Mutating a minibinder against FliW

The target was the flagellar assembly factor FliW, from Bacillota.

Target sequence: MMKINTKHFGEVEIDEERIVEFEQGIFGFEDSKRFVMLYEDEDSKNGLCWMQSVDDEGLSLPVINPMFWFPDYSPEVADEQIARIGALKEEDLNLFSVVVITDNLESMTTNLKAPIVINILTKKGMQVIVANEEYQIKHNLYEQMKLMKAGE

Starting binder sequence: MKLIYKIRDANGEVYDVDVDVTEEGDGIIIVELRAPDKFRLTARMVLDKKGYITDFTIELERFKPLSKDELASIFNIVLRAFRKFLKSR

Here is the predicted structure of the unmutated complex.
């Protein structure tokens, strides 16, 4: 267990085994290599969670699980791209999509074109650009909620 | 239903958010958030008989500027309050 400082949650204690290494960082933050996923409570799996830099307390990205919010999400990523994190099977991967919070909460979007991919076995992650033409950098979350069943 | 959540502002100071969740008629759920001198929010969600969301609106009145982190927490509180209310029905 180690303690880290975060802007969003203050000081938190994390298990080092939960740290995910991003060898090339993420787009826009290429120098940030170590992240942990944080949740506001145990019931937050279906909401926003936070991809928190271990080394930069001010870098905390709101993300969602795109498979939950968009059940038909089927990103096409070249095998040679994801081989860098050791993944050979989809079942070893967790996907996250960055959320853009705007002043108008009805305008919040998530980036389905460039998901964050984490290999749960190797604890390595990367951000990739998918080949699918239907996925964009701005998909409205508020409108997507109207396609979902309540309580999920 | 009444709940209290906490939000951290841009200066690192924590404040309380009072939450009221009520059901107006069959399938209309109202979530109201109040943080004195910070903001007030009303979220209205309409469910059909199968439990699907048919309408969802948010009206946010801010009394002071809110950070992006605060807005994210506010959105999560709406979702957490709604989910908790549905589990208690």
């Amino acid at each position: 267990m180690m303690k880290i400082n975060t802007k969003h949650f203050g000081e938190v204690e994390i298990d080092e085994e939960r740290i995910v290494e991003f060898e090339q960082g993420i787009f826009g933050f290429e120098d940030s290599k170590r992240f942990v996923m944080l949740y506001e409570d145990e019931d937050s799996k279906n909401g926003l969670c936070w991809m928190q830099s271990v080394d930069d307390e001010g870098l905390s990205l709101p993300v969602i699980n795109p498979m939950f919010w968009f059940p038909d999400y089927s990103p096409e990523v070249a095998d040679e791209q994801i081989a860098r994190i050791g993944a050979l099977k989809e079942e070893d991967l967790n996907l996250f999509s960055v959320v853009v919070i705007t002043d108008n909460l009805e305008s919040m979007t998530t980036n389905l074109k460039a998901p964050i991919v984490i290999n749960i076995l190797t604890k390595k992650g990367m951000q990739v650009i998918v080949a699918n033409e239907e996925y964009q950098i701005k998909h409205n979350l508020y409108e997507q909620m109207k396609l979902m069943k309540a309580g999920e | 239903m009444k709940l209290i959540y906490k939000i951290r502002d841009a200066n690192g100071e924590v404040y309380d958010v009072d939450v009221d969740v009520t059901e107006e008629g069959d399938g209309i759920i109202i979530v109201e958030l109040r943080a004195p001198d910070k903001f007030r929010l009303t979220a209205r969600m309409v469910l059909d008989k199968k439990g699907y969301i048919t309408d969802f609106t948010i009206e946010l009145e801010r009394f002071k500027p809110l950070s992006k982190d605060e807005l994210a927490s506010i959105f999560n509180i709406v979702l957490r309050a709604f989910r908790k209310f549905l589990k208690s029905r």

All structures and outcomes here were computed rather than measured, so real binding may differ.

The first mutant changed the binder's Ala72 to Trp and Phe82 to Leu, and it ended up binding worse in the prediction. On the binder's helix, Ala72 had rested against the target's Trp50 and Ile101. Tryptophan reached further, to Leu48, Pro62, Ile64, Val99 and Met108, while position 82 had no lasting contact either way. The big ring may have crowded its site, though we cannot separate the two mutations. The starting design remained the parent, the best design so far, on which each new mutant was built.

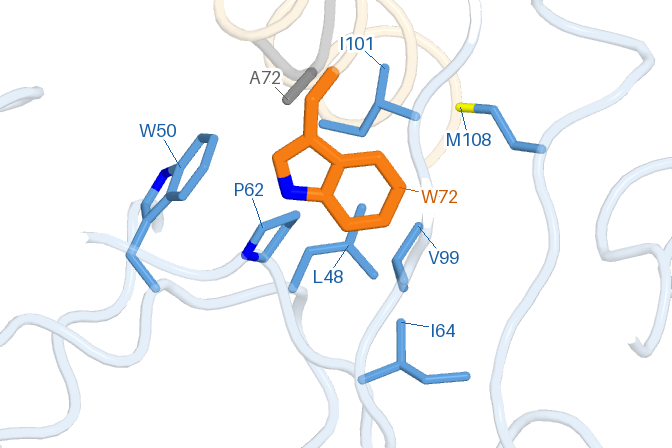
Ala72 to Trp, with the old side chain gray, the new one orange and target residues, including Trp50 and Ile101, blue. Only one of the repeated predictions is pictured each time, with dashes for its possible hydrogen bonds; a bond that most other predictions lack is treated as absent in the text.

Under Phe75 to Trp, also on the helix, predicted affinity held steady. Both rings lay against the target's Leu48, Trp69 and Met108, and tryptophan exchanged a contact with Met145 for one with Leu105. This hydrophobic patch apparently accepted either aromatic side chain. The mutation was not kept.

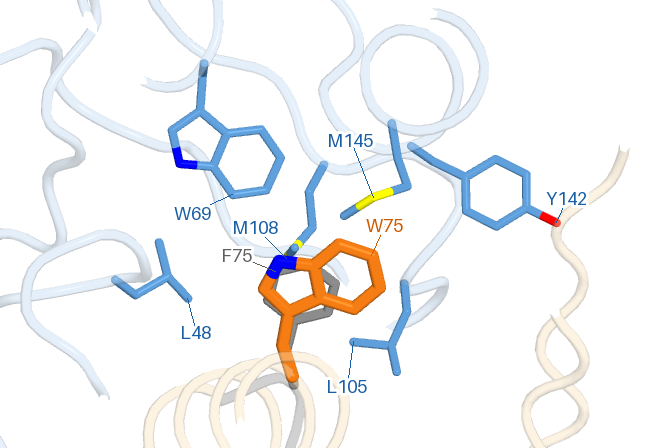
Phe75 to Trp among the target's Leu48, Trp69, Leu105, Met108 and Met145.

The mutant with Leu47 to Trp and Ile53 to Glu was classed by the prediction as affinity-reducing. On the fourth strand, tryptophan extended leucine's contact with the target's Ala150 to Met148 and Lys149. In the nearby binder loop, glutamate lost both Ile53's contact with Ala150 and its backbone hydrogen bond to Met148. A charge may have been unwelcome beside these nonpolar residues, but either mutation could have been responsible, and both were dropped.

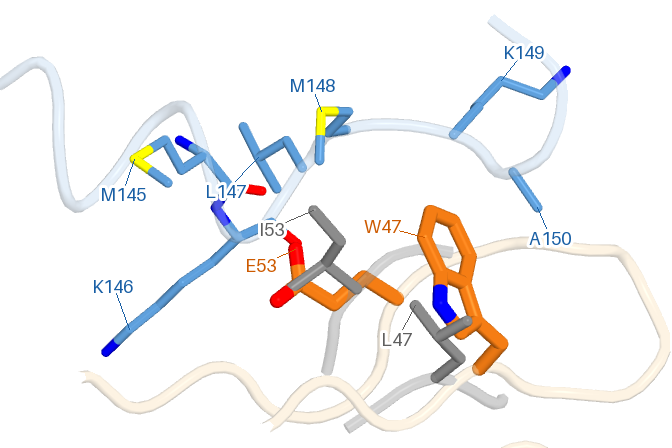
Leu47 to Trp and Ile53 to Glu beside the target's Met145 through Ala150.

For Ile53 to Val, the predicted binding outlook was neutral. Valine preserved the backbone hydrogen bond to the target's Met148 and leaned on Lys146 instead of Ala150. A smaller branched, nonpolar residue seemed enough to hold this loop in place. The parent stayed as it was.

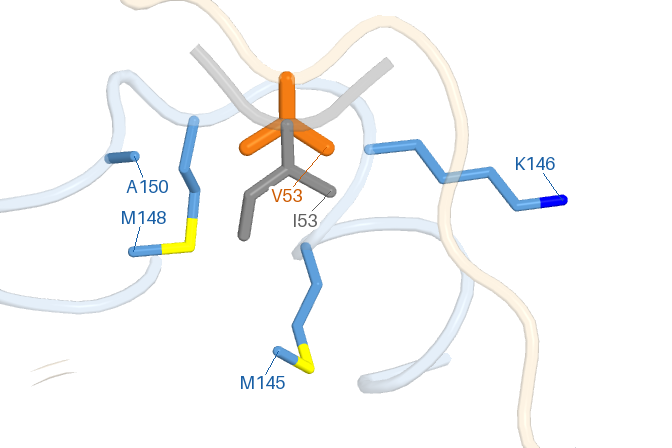
Ile53 to Val near the target's Lys146, Met148 and Ala150.

As for Met45 to Phe together with Phe75 to Trp, the binder ended up with better predicted binding. Tryptophan again met the target's Leu48, Trp69, Leu105 and Met108, and now Tyr142 as well. On the fourth strand, Met45 had only grazed the target's Met145, and phenylalanine made no consistent contact. Since Trp75 alone had been neutral, Phe45 probably mattered, at least in this pairing, although its contacts do not tell us why. This mutant became the parent.

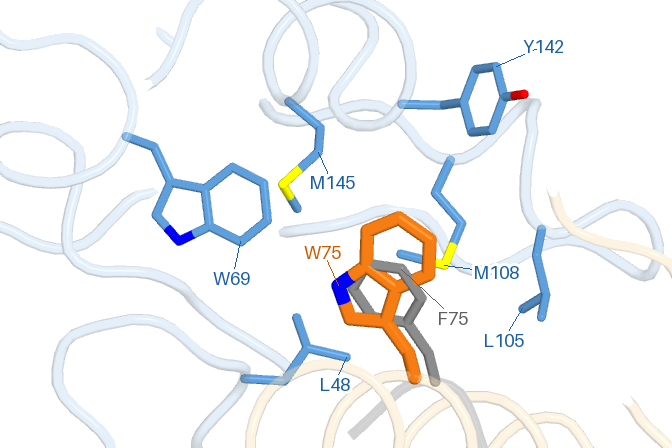
Phe75 to Trp with the target's Leu48, Trp69, Met108 and Tyr142.

Under Ile58 to Leu and Lys87 to Arg, computed affinity went up. On the fifth strand, Ile58 had touched the target's Leu105, and leucine reached Tyr142 too. Near the end of the helix, arginine formed a salt bridge with the target's Asp43, where the parent's lysine had no stable partner. Closer nonpolar fit and charge pairing were both plausible contributors, and both mutations were carried forward.

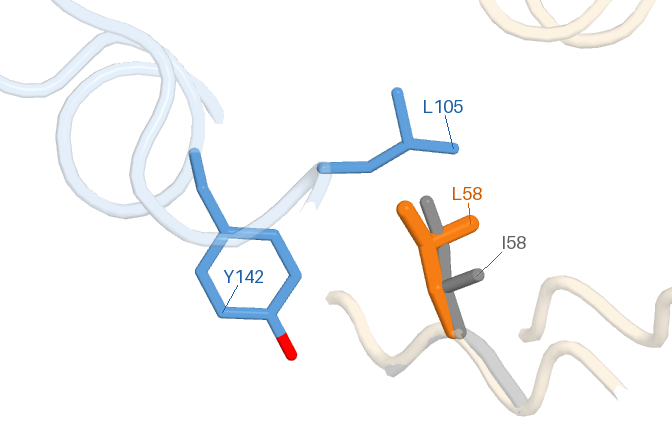
Ile58 to Leu beside the target's Leu105 and Tyr142.

The next mutant, Tyr52 to Arg with Ala72 to Phe, was predicted to be strongly affinity-reducing. The loop tyrosine had lain against the target's Met148 and Lys149, whereas arginine hardly reached Met148. Phe72 added contacts with the target's Leu48, Pro62 and Val99, but the binder's Trp75 lost Leu48 and Leu141. Bulk at 72 may have displaced that neighbor, though the lost tyrosine could also have been costly. Neither mutation was retained.

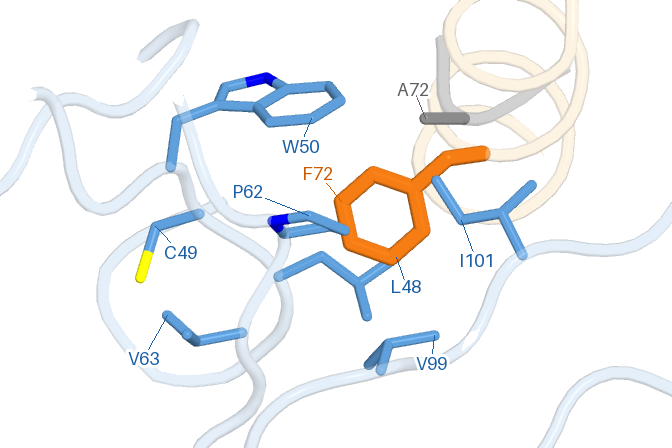
Ala72 to Phe among the target's Leu48, Trp50, Pro62, Val99 and Ile101.

For Asp69 to His, on the helix, the modelled binding outlook was negative. Aspartate had merely skimmed the target's Lys7 and His8, while histidine settled against His8 and Trp50. Meanwhile the binder's Ser73 switched its hydrogen bond from the target's His8 to Glu40. The added contact perhaps came at the price of disturbing the polar groups around it, and Asp69 stayed.

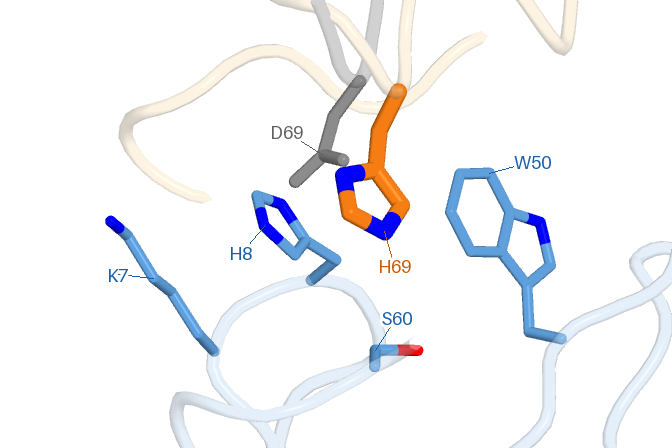
Asp69 to His near the target's Lys7, His8 and Trp50.

As for Trp75 to Phe with Arg83 to Gln, the binder was predicted to bind worse. The smaller ring kept the target's Leu48, Trp69 and Met108 but let go of Leu105, Leu141 and Met145. Further along the helix, Arg83 had hydrogen-bonded to the backbone of the target's Asp43 and Asn46 and rested on Phe68, while glutamine only brushed Gly151. Either loss might have mattered, and the parent was unchanged.

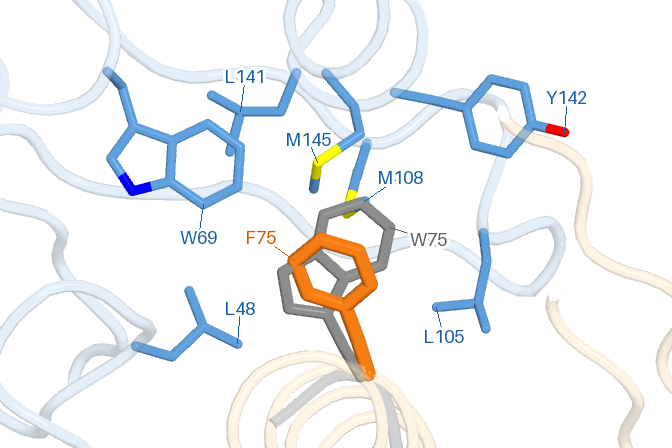
Trp75 to Phe with the target's Leu48, Trp69, Leu105, Leu141 and Met145.

Under Arg8 to Lys and Phe56 to Asn, predicted affinity fell sharply. Position 8, on the first strand, stayed at the fringe of the target's Lys7 through Gly10. On the fifth strand, Phe56 had covered the target's Tyr142 and Met145. Asparagine still touched and hydrogen-bonded to Tyr142 but lost Met145, and the binder's Asn76 lost its hydrogen bond to Glu40. Removing the hydrophobic ring seemed the likelier cause, though it was not tested alone. The mutant was set aside.

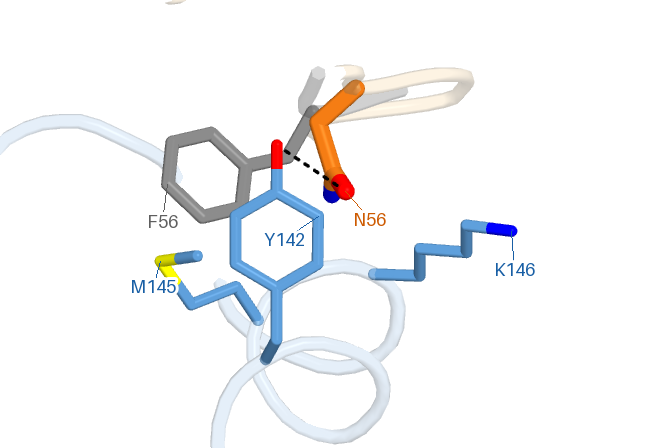
Phe56 to Asn beside the target's Tyr142, Met145 and Lys146.

The mutant combining Leu71 to Gly and Arg83 to Tyr was also computed to be strongly affinity-reducing. Leu71 had nestled against the target's Asp103 and Leu105, and glycine left almost none of that contact, besides being a residue that tends to destabilize helices. Tyrosine touched the target's Phe68 and Ala150 but lacked arginine's hydrogen bonds to the backbone. The damage could have come from either site, and neither mutation went forward.

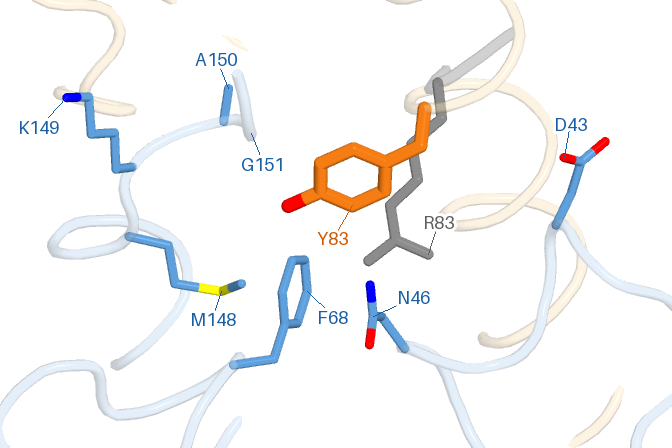
Arg83 to Tyr among the target's Asp43, Asn46, Phe68 and Ala150.

For Asp69 to Glu, the predicted outlook was negative. The longer acid hydrogen-bonded to the target's His8 and pressed against Trp50, while the binder's Ser73 again traded His8 for Glu40. Because glutamate kept the charge and still fared poorly, as histidine had, the trouble at this position was probably size. The parent kept its aspartate.

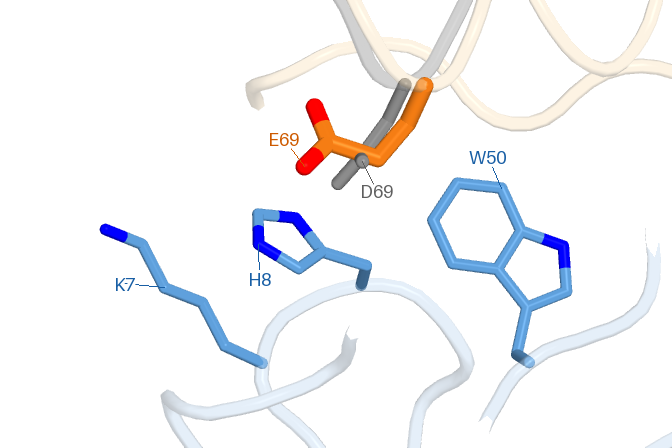
Asp69 to Glu near the target's Lys7, His8 and Trp50.

As for Ile53 to Val with Trp75 to Phe, the modelled binder ended up binding about as well as the parent. Valine again held the backbone hydrogen bond to the target's Met148. Phenylalanine gave up Leu105 and Leu141 but retained Leu48, Trp69, Met108 and Met145. Tryptophan therefore looked dispensable here, hinting that Gln83 had been the larger problem in its earlier pairing with Phe75. These mutations were not adopted.

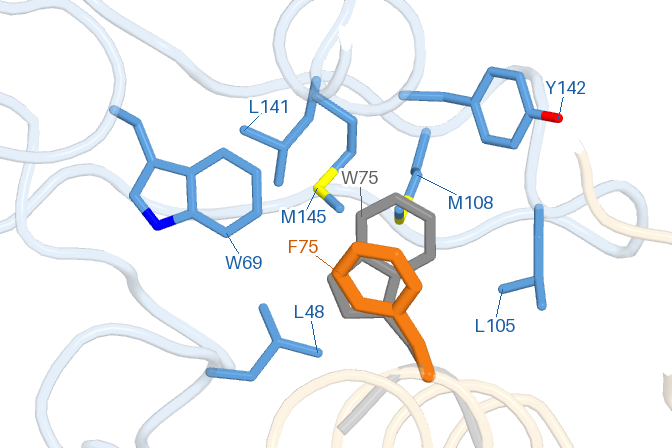
Trp75 to Phe among the target's Leu48, Trp69, Met108 and Met145.

Under Leu79 to Phe, expected affinity for the target went up. This helix leucine had touched the target's Trp69 and Met145. Phenylalanine kept Trp69, left Met145 and spread onto Asn46, Gly47 and Phe68. Placing a ring beside the target's own aromatic rings probably outweighed what was lost, including the hydrogen bonds from the binder's Ser73 to His8 and from its Arg83 to Asn46. This mutant became the parent.

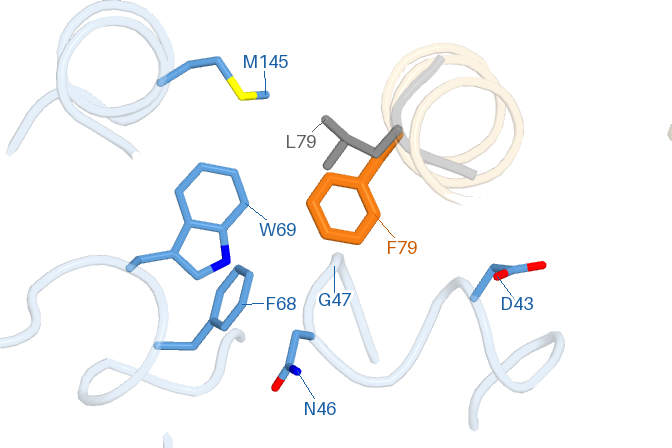
Leu79 to Phe against the target's Asn46, Gly47, Phe68 and Trp69.

The mutant with Lys68 to His and Arg83 to Met, both on the helix, was classed as affinity-neutral in the prediction. Histidine kept lysine's contact with the target's Ile101, hydrogen-bonded to its backbone and reached Thr102. Methionine lost arginine's contact with the target's Phe68, while the binder's Lys84 picked up a salt bridge to Asp43. Gains and losses may have cancelled, and the parent stood.

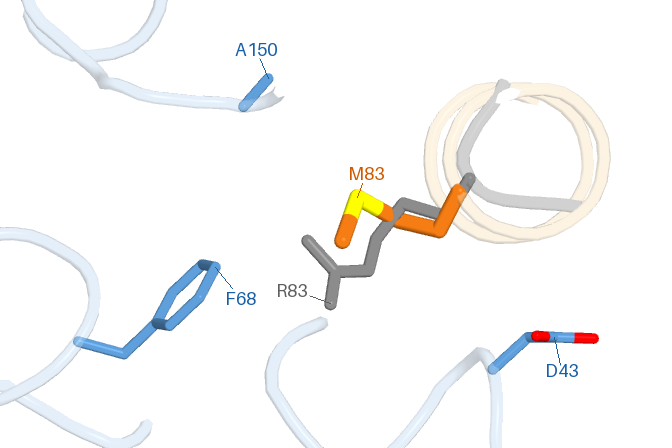
Arg83 to Met near the target's Asp43, Phe68 and Ala150.

For Lys50 to Asp with Gly51 to Asn, the computed outlook was neutral. In this binder loop, position 50 scarcely met the target's Lys149 with either charge. Position 51 kept its hydrogen bond to the target's Ala150, presumably because a bond between backbones needs no particular side chain. Neither mutation was kept.

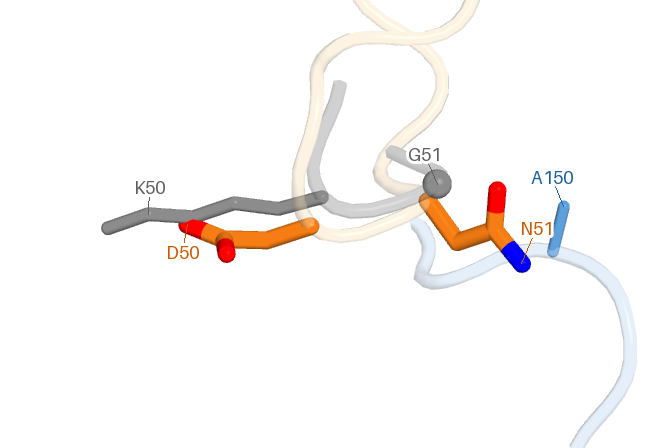
Lys50 to Asp and Gly51 to Asn beside the target's Ala150.

As for Trp75 to Phe with Phe79 to Leu, the binder ended up with worse predicted binding. Position 75 lost the target's Leu141 and Tyr142, and position 79 withdrew from Asn46, Gly47 and Phe68. Given that Phe79 had helped on its own and Phe75 had been tolerated before, losing the ring at 79 was the more probable cause. The parent was retained.

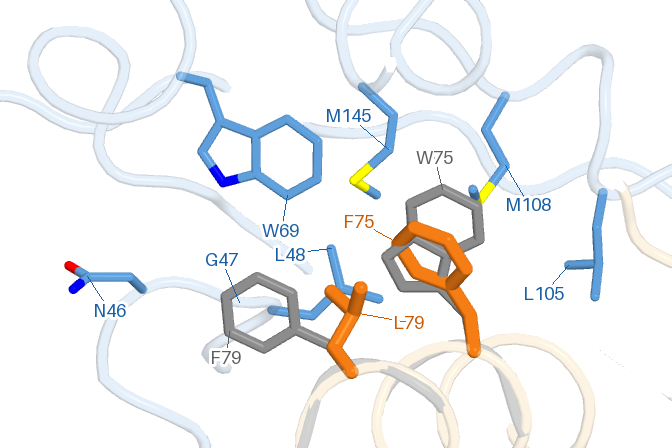
Trp75 to Phe and Phe79 to Leu with the target's Asn46, Gly47, Leu48, Trp69 and Met145.

That parent was the best design overall, with far better predicted binding than the start and a confidently modelled interface. It carried Met45 to Phe, Ile58 to Leu, Phe75 to Trp, Leu79 to Phe and Lys87 to Arg.

Final binder sequence: MKLIYKIRDANGEVYDVDVDVTEEGDGIIIVELRAPDKFRLTARFVLDKKGYITDFTLELERFKPLSKDELASIWNIVFRAFRKFLRSR

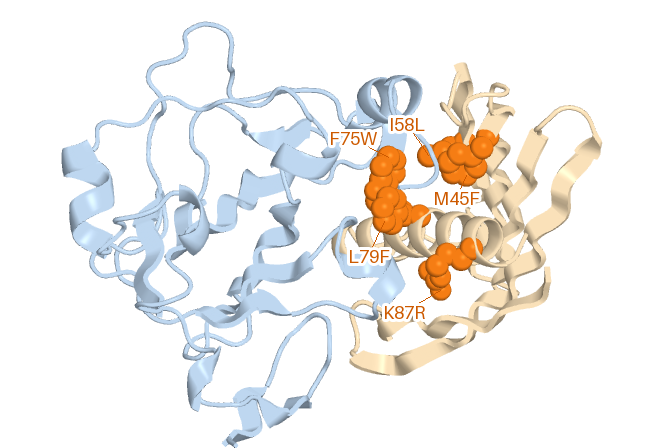
The final complex, with the target pale blue, the binder pale orange and side chains that differ from the start as orange spheres.

So what did FliW want from a binder? The predictions favored an aromatic center on the binder's helix, with Phe79 against the target's Phe68 and Trp69, and tryptophan or phenylalanine at 75 against Leu48, Trp69 and Met108. Around it, they favored designs with hydrophobic Phe45, Phe56, Leu58 and Leu71, which together covered the target's Leu105, Tyr142 and Met145, although that evidence came from paired mutations. The binder's loop held the target's Met148 and Ala150 through backbone hydrogen bonds, accepting isoleucine or valine at 53 and glycine or asparagine at 51. Facing the target's acidic Glu40, Asp41 and Asp43, the best design offered a hydrogen bond from Asn76 and positive charges from Arg80 and Arg87.

The predictions disfavored lengthening or enlarging the binder's Asp69, as well as mutants that included a bulky ring at 72, glutamate at 53, asparagine at 56 or glycine at 71. Extra contact alone was no guarantee of better predicted binding: the favored helix had small residues at 69 and 72, and rings at 75 and 79.